Scientist: The target is a PUA domain-containing protein from Thermoplasmata, possibly just one domain of it: MFKKLKEDDLICRFVIDGNDNKIGESIALDGDILIVKSKNKFLGIPLKHVEDVGKALKVKGLINYDKAEEMGKEWYRRNGGLQVGDSG

The starting design is a 90-residue minibinder: DREAAEEAMIRSEQKGFSEGEIRFVEEAAAFFHRKYPALTEFRVRKVVFRIYASYVLELGASREEYLRIADDFLSVFGTVAAHRARLAAQ

Predicted complex (target, then binder):
Amino acid sequence: MFKKLKEDDLICRFVIDGNDNKIGESIALDGDILIVKSKNKFLGIPLKHVEDVGKALKVKGLINYDKAEEMGKEWYRRNGGLQVGDSG
Amino acid sequence: DREAAEEAMIRSEQKGFSEGEIRFVEEAAAFFHRKYPALTEFRVRKVVFRIYASYVLELGASREEYLRIADDFLSVFGTVAAHRARLAAQ
């Protein structure tokens, strides 16, 4: 299991897009998916698109926000976060 | 042993801190541990020192901003930890 040391390096980091715009902050690693908290939502971003540029984690390429939100919501639901699904 | 390893990790997160900063962040850790009891003291301390280093020392956030940022991170970690504890008890 390769999660603790790598998770420690990837959590509590600023996450930026390809134009250096802030997306949010990293909060968890779910397998090869980085979970990013962006205001009131969670985004799942595959690690293969993520580069550690020192000051931040940078997402390379275009982000499919609909898919990222779907993965983030699923992660939060699996981990005890019921607020989004319960209100619906 | 595990306690010694955990303290070494905390000491590494404290690199460059003044004594006053360490005292302030330890007080914040105690407060947040009471607020989020599903988290271990070690996890709370590690997060609060890392957040202080990143947002206060490096980015210049105020201590008030720091407390809000730390609370935001710990609330998510606390939710996940509480859920996992309930599952483990089943």

Where do they meet?

Colleague: The binder's third helix lies against target C12 and F14, with binder K46 forming a salt bridge to target D8. Its fourth helix covers target I27, K37 and F42 and reaches toward W75 and N79. All structures and outcomes here come from computation, not from experiment.

Scientist: What does H83Y do in the fourth helix?

Colleague: It underperforms the starting design in silico. Binder H83 hydrogen-bonds to the backbone of target R78 and rests against N79 and G80. The tyrosine variant has no reliable pose, so it is only an inference that the longer ring cannot make that bond.

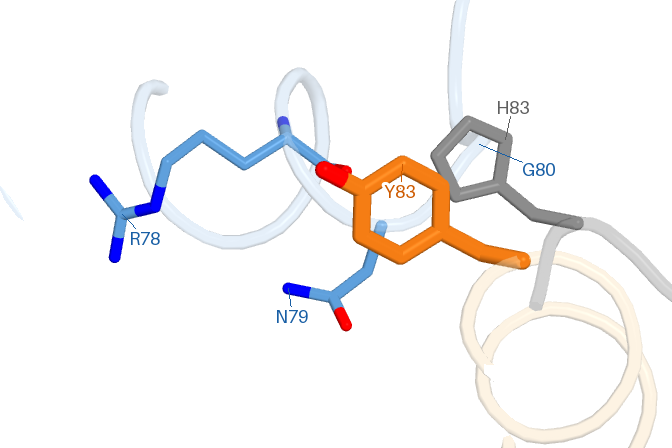
H83Y overlaid on the earlier design's pose, with the old side chain gray, the new one orange, and target R78, N79 and G80 blue. These views use one predicted model apiece and draw its polar contacts as dashes; some don't hold up in repeat predictions, and the text doesn't count them.

Scientist: And R84T, next door?

Colleague: This also underperforms. Binder R84 only grazes target N79, and the threonine variant cannot be placed with confidence. So faint a contact does little to explain the loss.

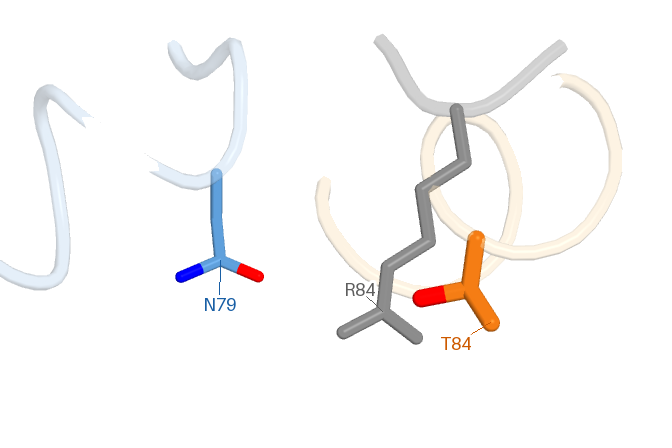
R84T beside target N79.

Scientist: What about A53G in the third helix?

Colleague: It performs about the same, so the starting design remains the parent. Neither alanine nor glycine touches the target steadily. Elsewhere, target C12 gains a contact with binder V47 and loses one with binder F73.

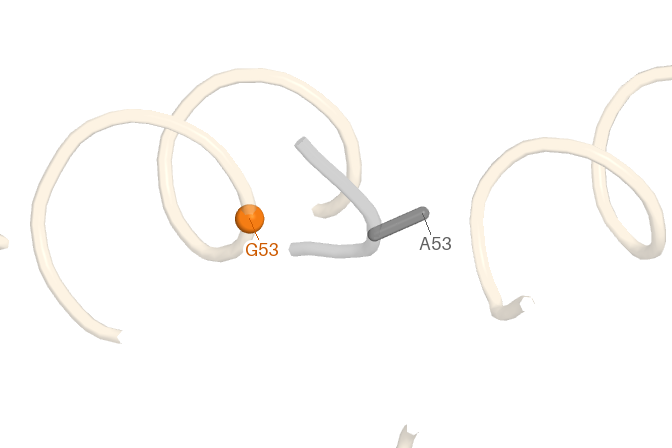
A53G, with no target residue near enough to draw.

Scientist: How does S54M fare?

Colleague: It outperforms the parent by a wide margin in silico and becomes the new parent. Serine has no steady contact, whereas methionine lies across target C12, R13 and F14. Its long, flexible, nonpolar chain probably covers strand surface that serine cannot reach. Binder V47 also takes over from I51 against target C12.

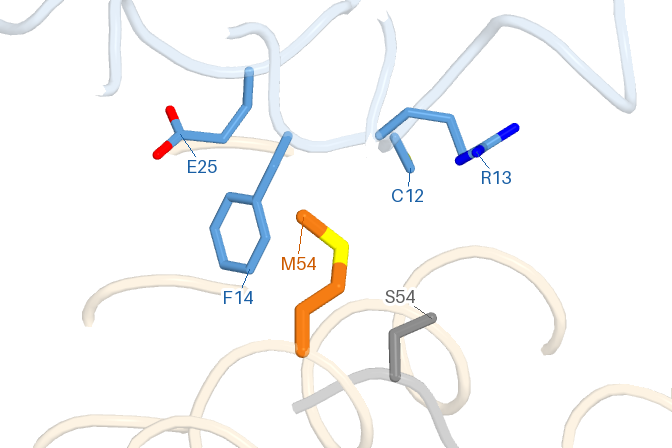
S54M with target C12, R13, F14 and E25.

Scientist: From there, what about M54I with Y55F?

Colleague: That variant underperforms badly and has no dependable pose. In the parent, binder Y55 touches target F14 and E25 and hydrogen-bonds to K22 and E25. Phenylalanine lacks the hydroxyl for those bonds, and branched isoleucine has less reach than methionine. Either replacement could be responsible.

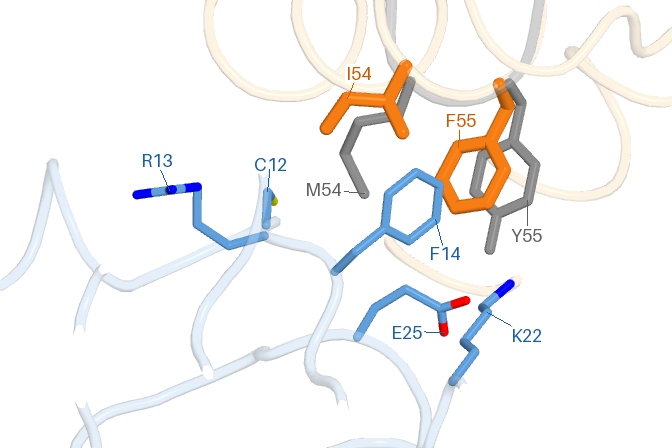
M54I and Y55F overlaid on the earlier design's pose, with target C12, R13, F14, K22 and E25.

Scientist: And M54F with D72E?

Colleague: It falls far below the parent, again without a trustworthy pose. A rigid ring may fit the target strand less well than methionine. Glutamate keeps the charge of binder D72, but its extra length could disturb the salt bridge to target K37. The two effects cannot be separated.

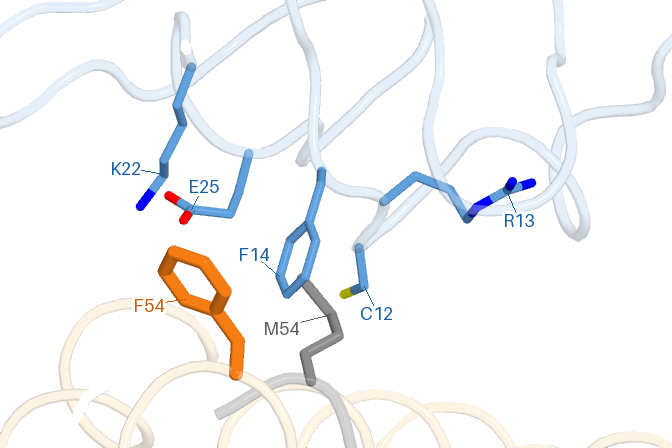
M54F with target C12, R13, F14, K22 and E25.

Scientist: What happens with L59Y and R84L?

Colleague: The pair underperforms in silico. Tyrosine touches target F14, as leucine does. At binder position 84, leucine gives up the hydrogen bond that arginine makes to target N79 in this parent. That loss may matter, though the tyrosine and some shifts in packing around target I11 and C12 could contribute too.

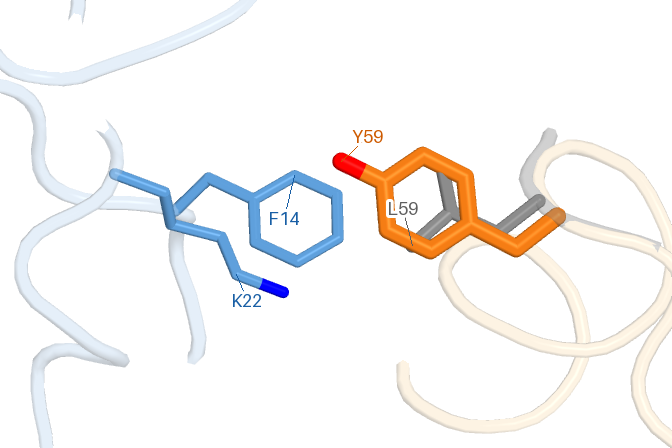
L59Y near target F14 and K22.

Scientist: Suppose Y55F is paired with E58Y.

Colleague: The variant underperforms heavily, and its placement is uncertain. Binder E58 only brushes target F14, while the Y55 hydroxyl serves target K22 and E25. Both variants lacking that hydroxyl do poorly, which suggests it matters, but neither isolates it.

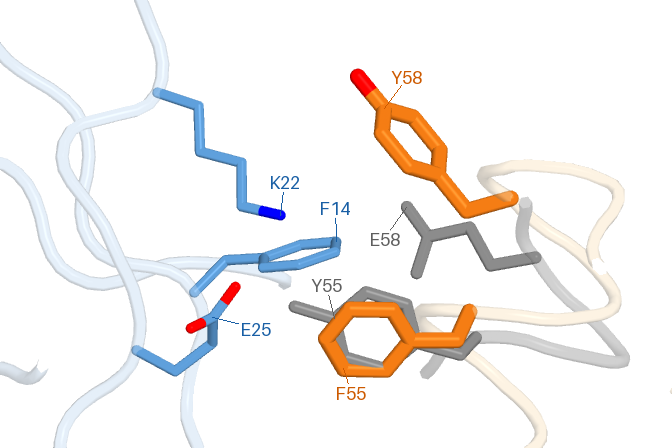
Y55F and E58Y with target F14, K22 and E25.

Scientist: Back on the fourth helix, what of V80T with R84I?

Colleague: They underperform by a large margin, leaving no reliable pose. Binder V80 sits against target W75 and N79. Threonine has a similar shape but brings a hydroxyl toward the tryptophan, and isoleucine cannot replace arginine's hydrogen bond to target N79. Both are plausible costs.

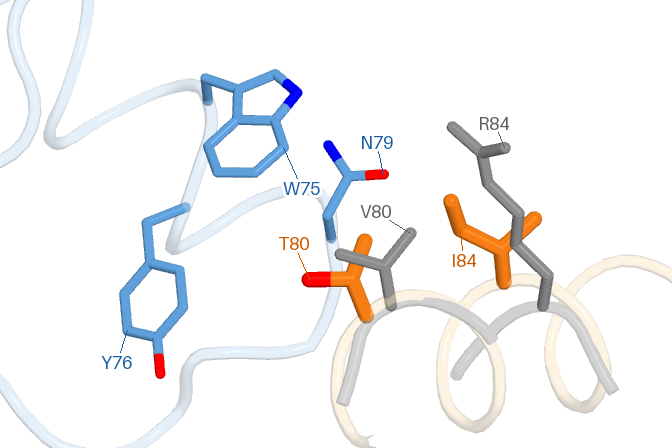
V80T and R84I overlaid on the earlier design's pose, with target W75, Y76 and N79.

Scientist: What about D1S with F77M?

Colleague: This strongly outperforms the parent in silico, and both replacements carry forward alongside S54M. Binder position 1, in a loop, has no steady target contact either way. At 77, both side chains touch target I27. Binder F73 now reaches target S26, and binder I51 replaces V47 against target C12. Flexible methionine may let its neighbours settle, but the gain cannot be assigned to it alone.

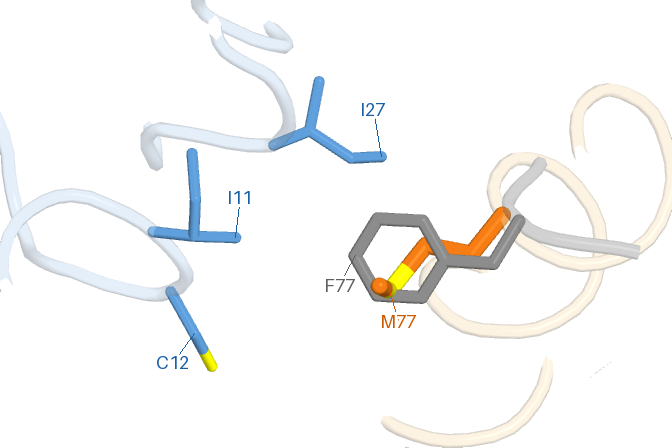
F77M with target I11, C12 and I27.

Scientist: On that parent, what does M54W do?

Colleague: It underperforms severely. Tryptophan touches target C12, R13 and F14 just as methionine does, so the contacts do not explain the drop. Presumably a slender chain fits this strand better than a bulky ring system.

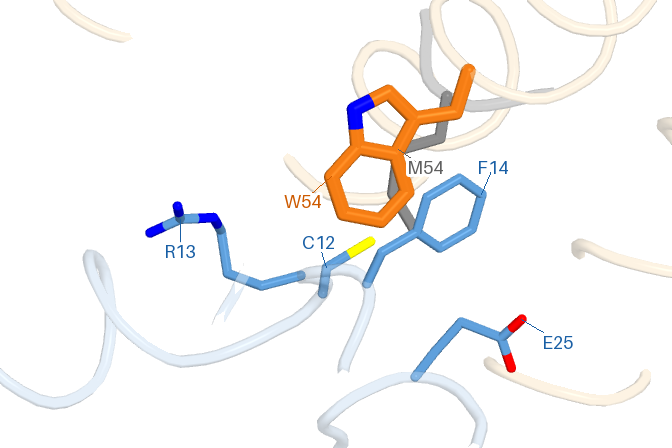
M54W with target C12, R13, F14 and E25.

Scientist: And F73W with T79L?

Colleague: The parent far outperforms this variant. Binder W73 keeps target C12 but trades S26 and I27 for E25. Binder T79 only skims target N79, G80 and G81, whereas leucine settles against Y76 and G80. Binder V76 also loses target K37, so the added bulk may be unsettling nearby packing.

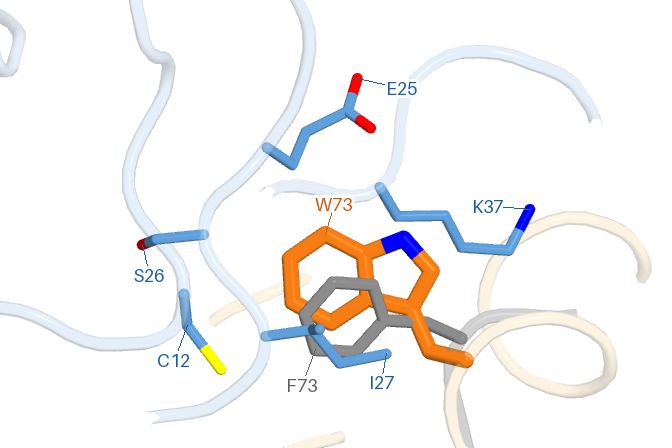
F73W with target C12, E25, S26, I27 and K37.

Scientist: How about F73M with H83Q?

Colleague: It underperforms in silico. Binder M73 retains target C12 and I27 but exchanges S26 for E25. Binder Q83 still touches target N79, yet loses G80 and the hydrogen bond to the R78 backbone. Either change might account for the result.

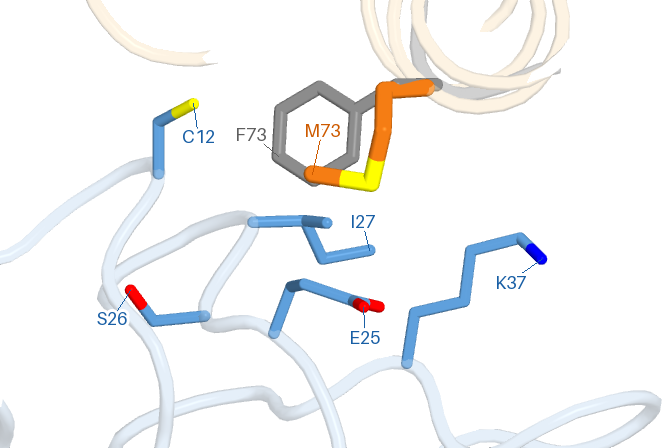
F73M with target C12, E25, S26, I27 and K37.

Scientist: What does D72W give?

Colleague: A variant that greatly underperforms. Tryptophan lies against target K37 and F42, but the salt bridge to K37 is gone. Binder V76 loses that lysine too, and binder F73 loses target S26. Extra nonpolar surface seems a poor substitute for the charge pair.

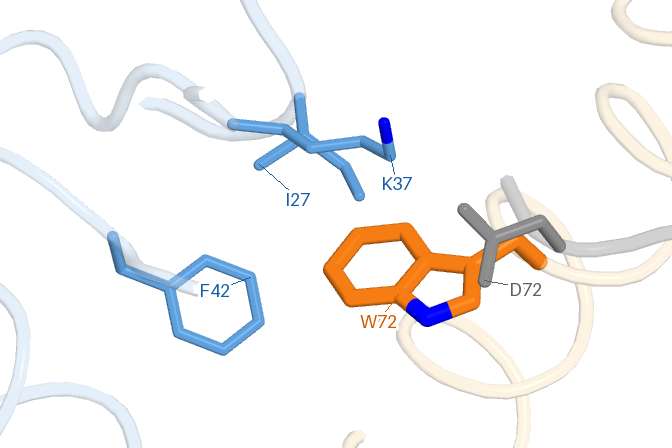
D72W with target I27, K37 and F42.

Scientist: And F73W by itself?

Colleague: It underperforms sharply even without T79L. Tryptophan again swaps target S26 and I27 for E25, and binder I51 loses target C12. The larger ring probably cannot sit where phenylalanine does.

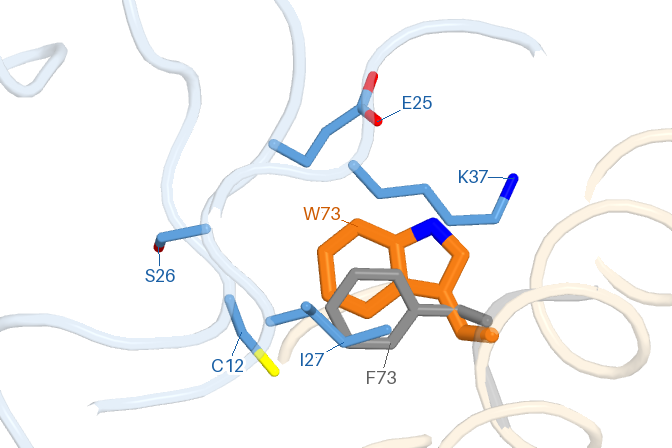
F73W with target C12, E25, S26, I27 and K37.

Scientist: What happens with V80D?

Colleague: In silico it underperforms by a long way. Aspartate still touches target W75 and N79, but that likely means shedding water from a charged group beside an aromatic ring. Although binder H83 adds packing against target R78, binder R84 loses its hydrogen bond to target N79, and binder F73 loses target S26.

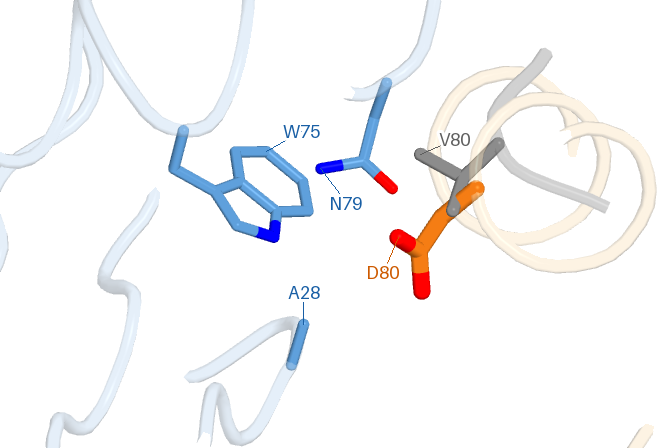
V80D with target A28, W75 and N79.

Scientist: Which design ranks best overall?

Colleague: The one carrying D1S, S54M and F77M. It far outperforms the starting design in silico, and its interface is predicted with confidence. Its sequence is: SREAAEEAMIRSEQKGFSEGEIRFVEEAAAFFHRKYPALTEFRVRKVVFRIYAMYVLELGASREEYLRIADDFLSVMGTVAAHRARLAAQ

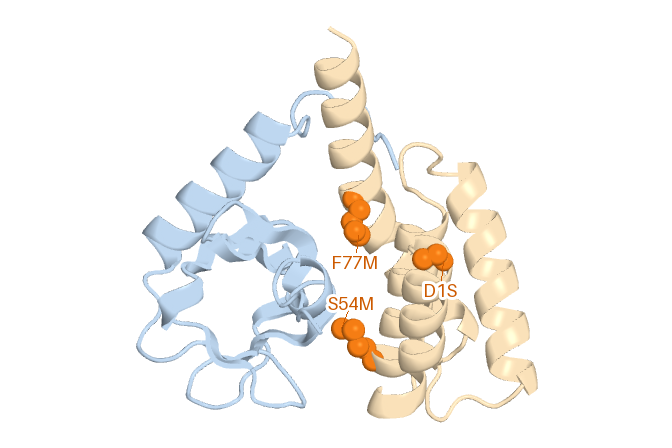
The final complex, with the target pale blue, the binder pale orange, and the D1S, S54M and F77M side chains as orange spheres.

Scientist: So what does this target want from a binder?

Colleague: The predictions favor closely fitted nonpolar side chains over its strands. The clearest case is methionine at binder 54, spanning target C12 to F14, supported by binder I51 and L59. Binder F73, V76 and M77 gather around target I27, and a small nonpolar valine at binder 80 suits target W75.

Around that core, they favor keeping the polar partners. Binder K46 and D72 pair with target D8 and K37, respectively. Binder R50 hydrogen-bonds to the target backbone at D8 and I11, and binder H83 does so at R78. Binder Y55 bonds to target K22 and E25, and binder R84 to target N79. Support for K46 and R50 comes only from their modelled contacts.

The predictions disfavor tryptophan at binder 54, 72 or 73, aspartate at 80, tyrosine at 83 and threonine at 84. A larger side chain appears to help where it fills an empty space, and to hurt where it displaces a good fit or a polar bond.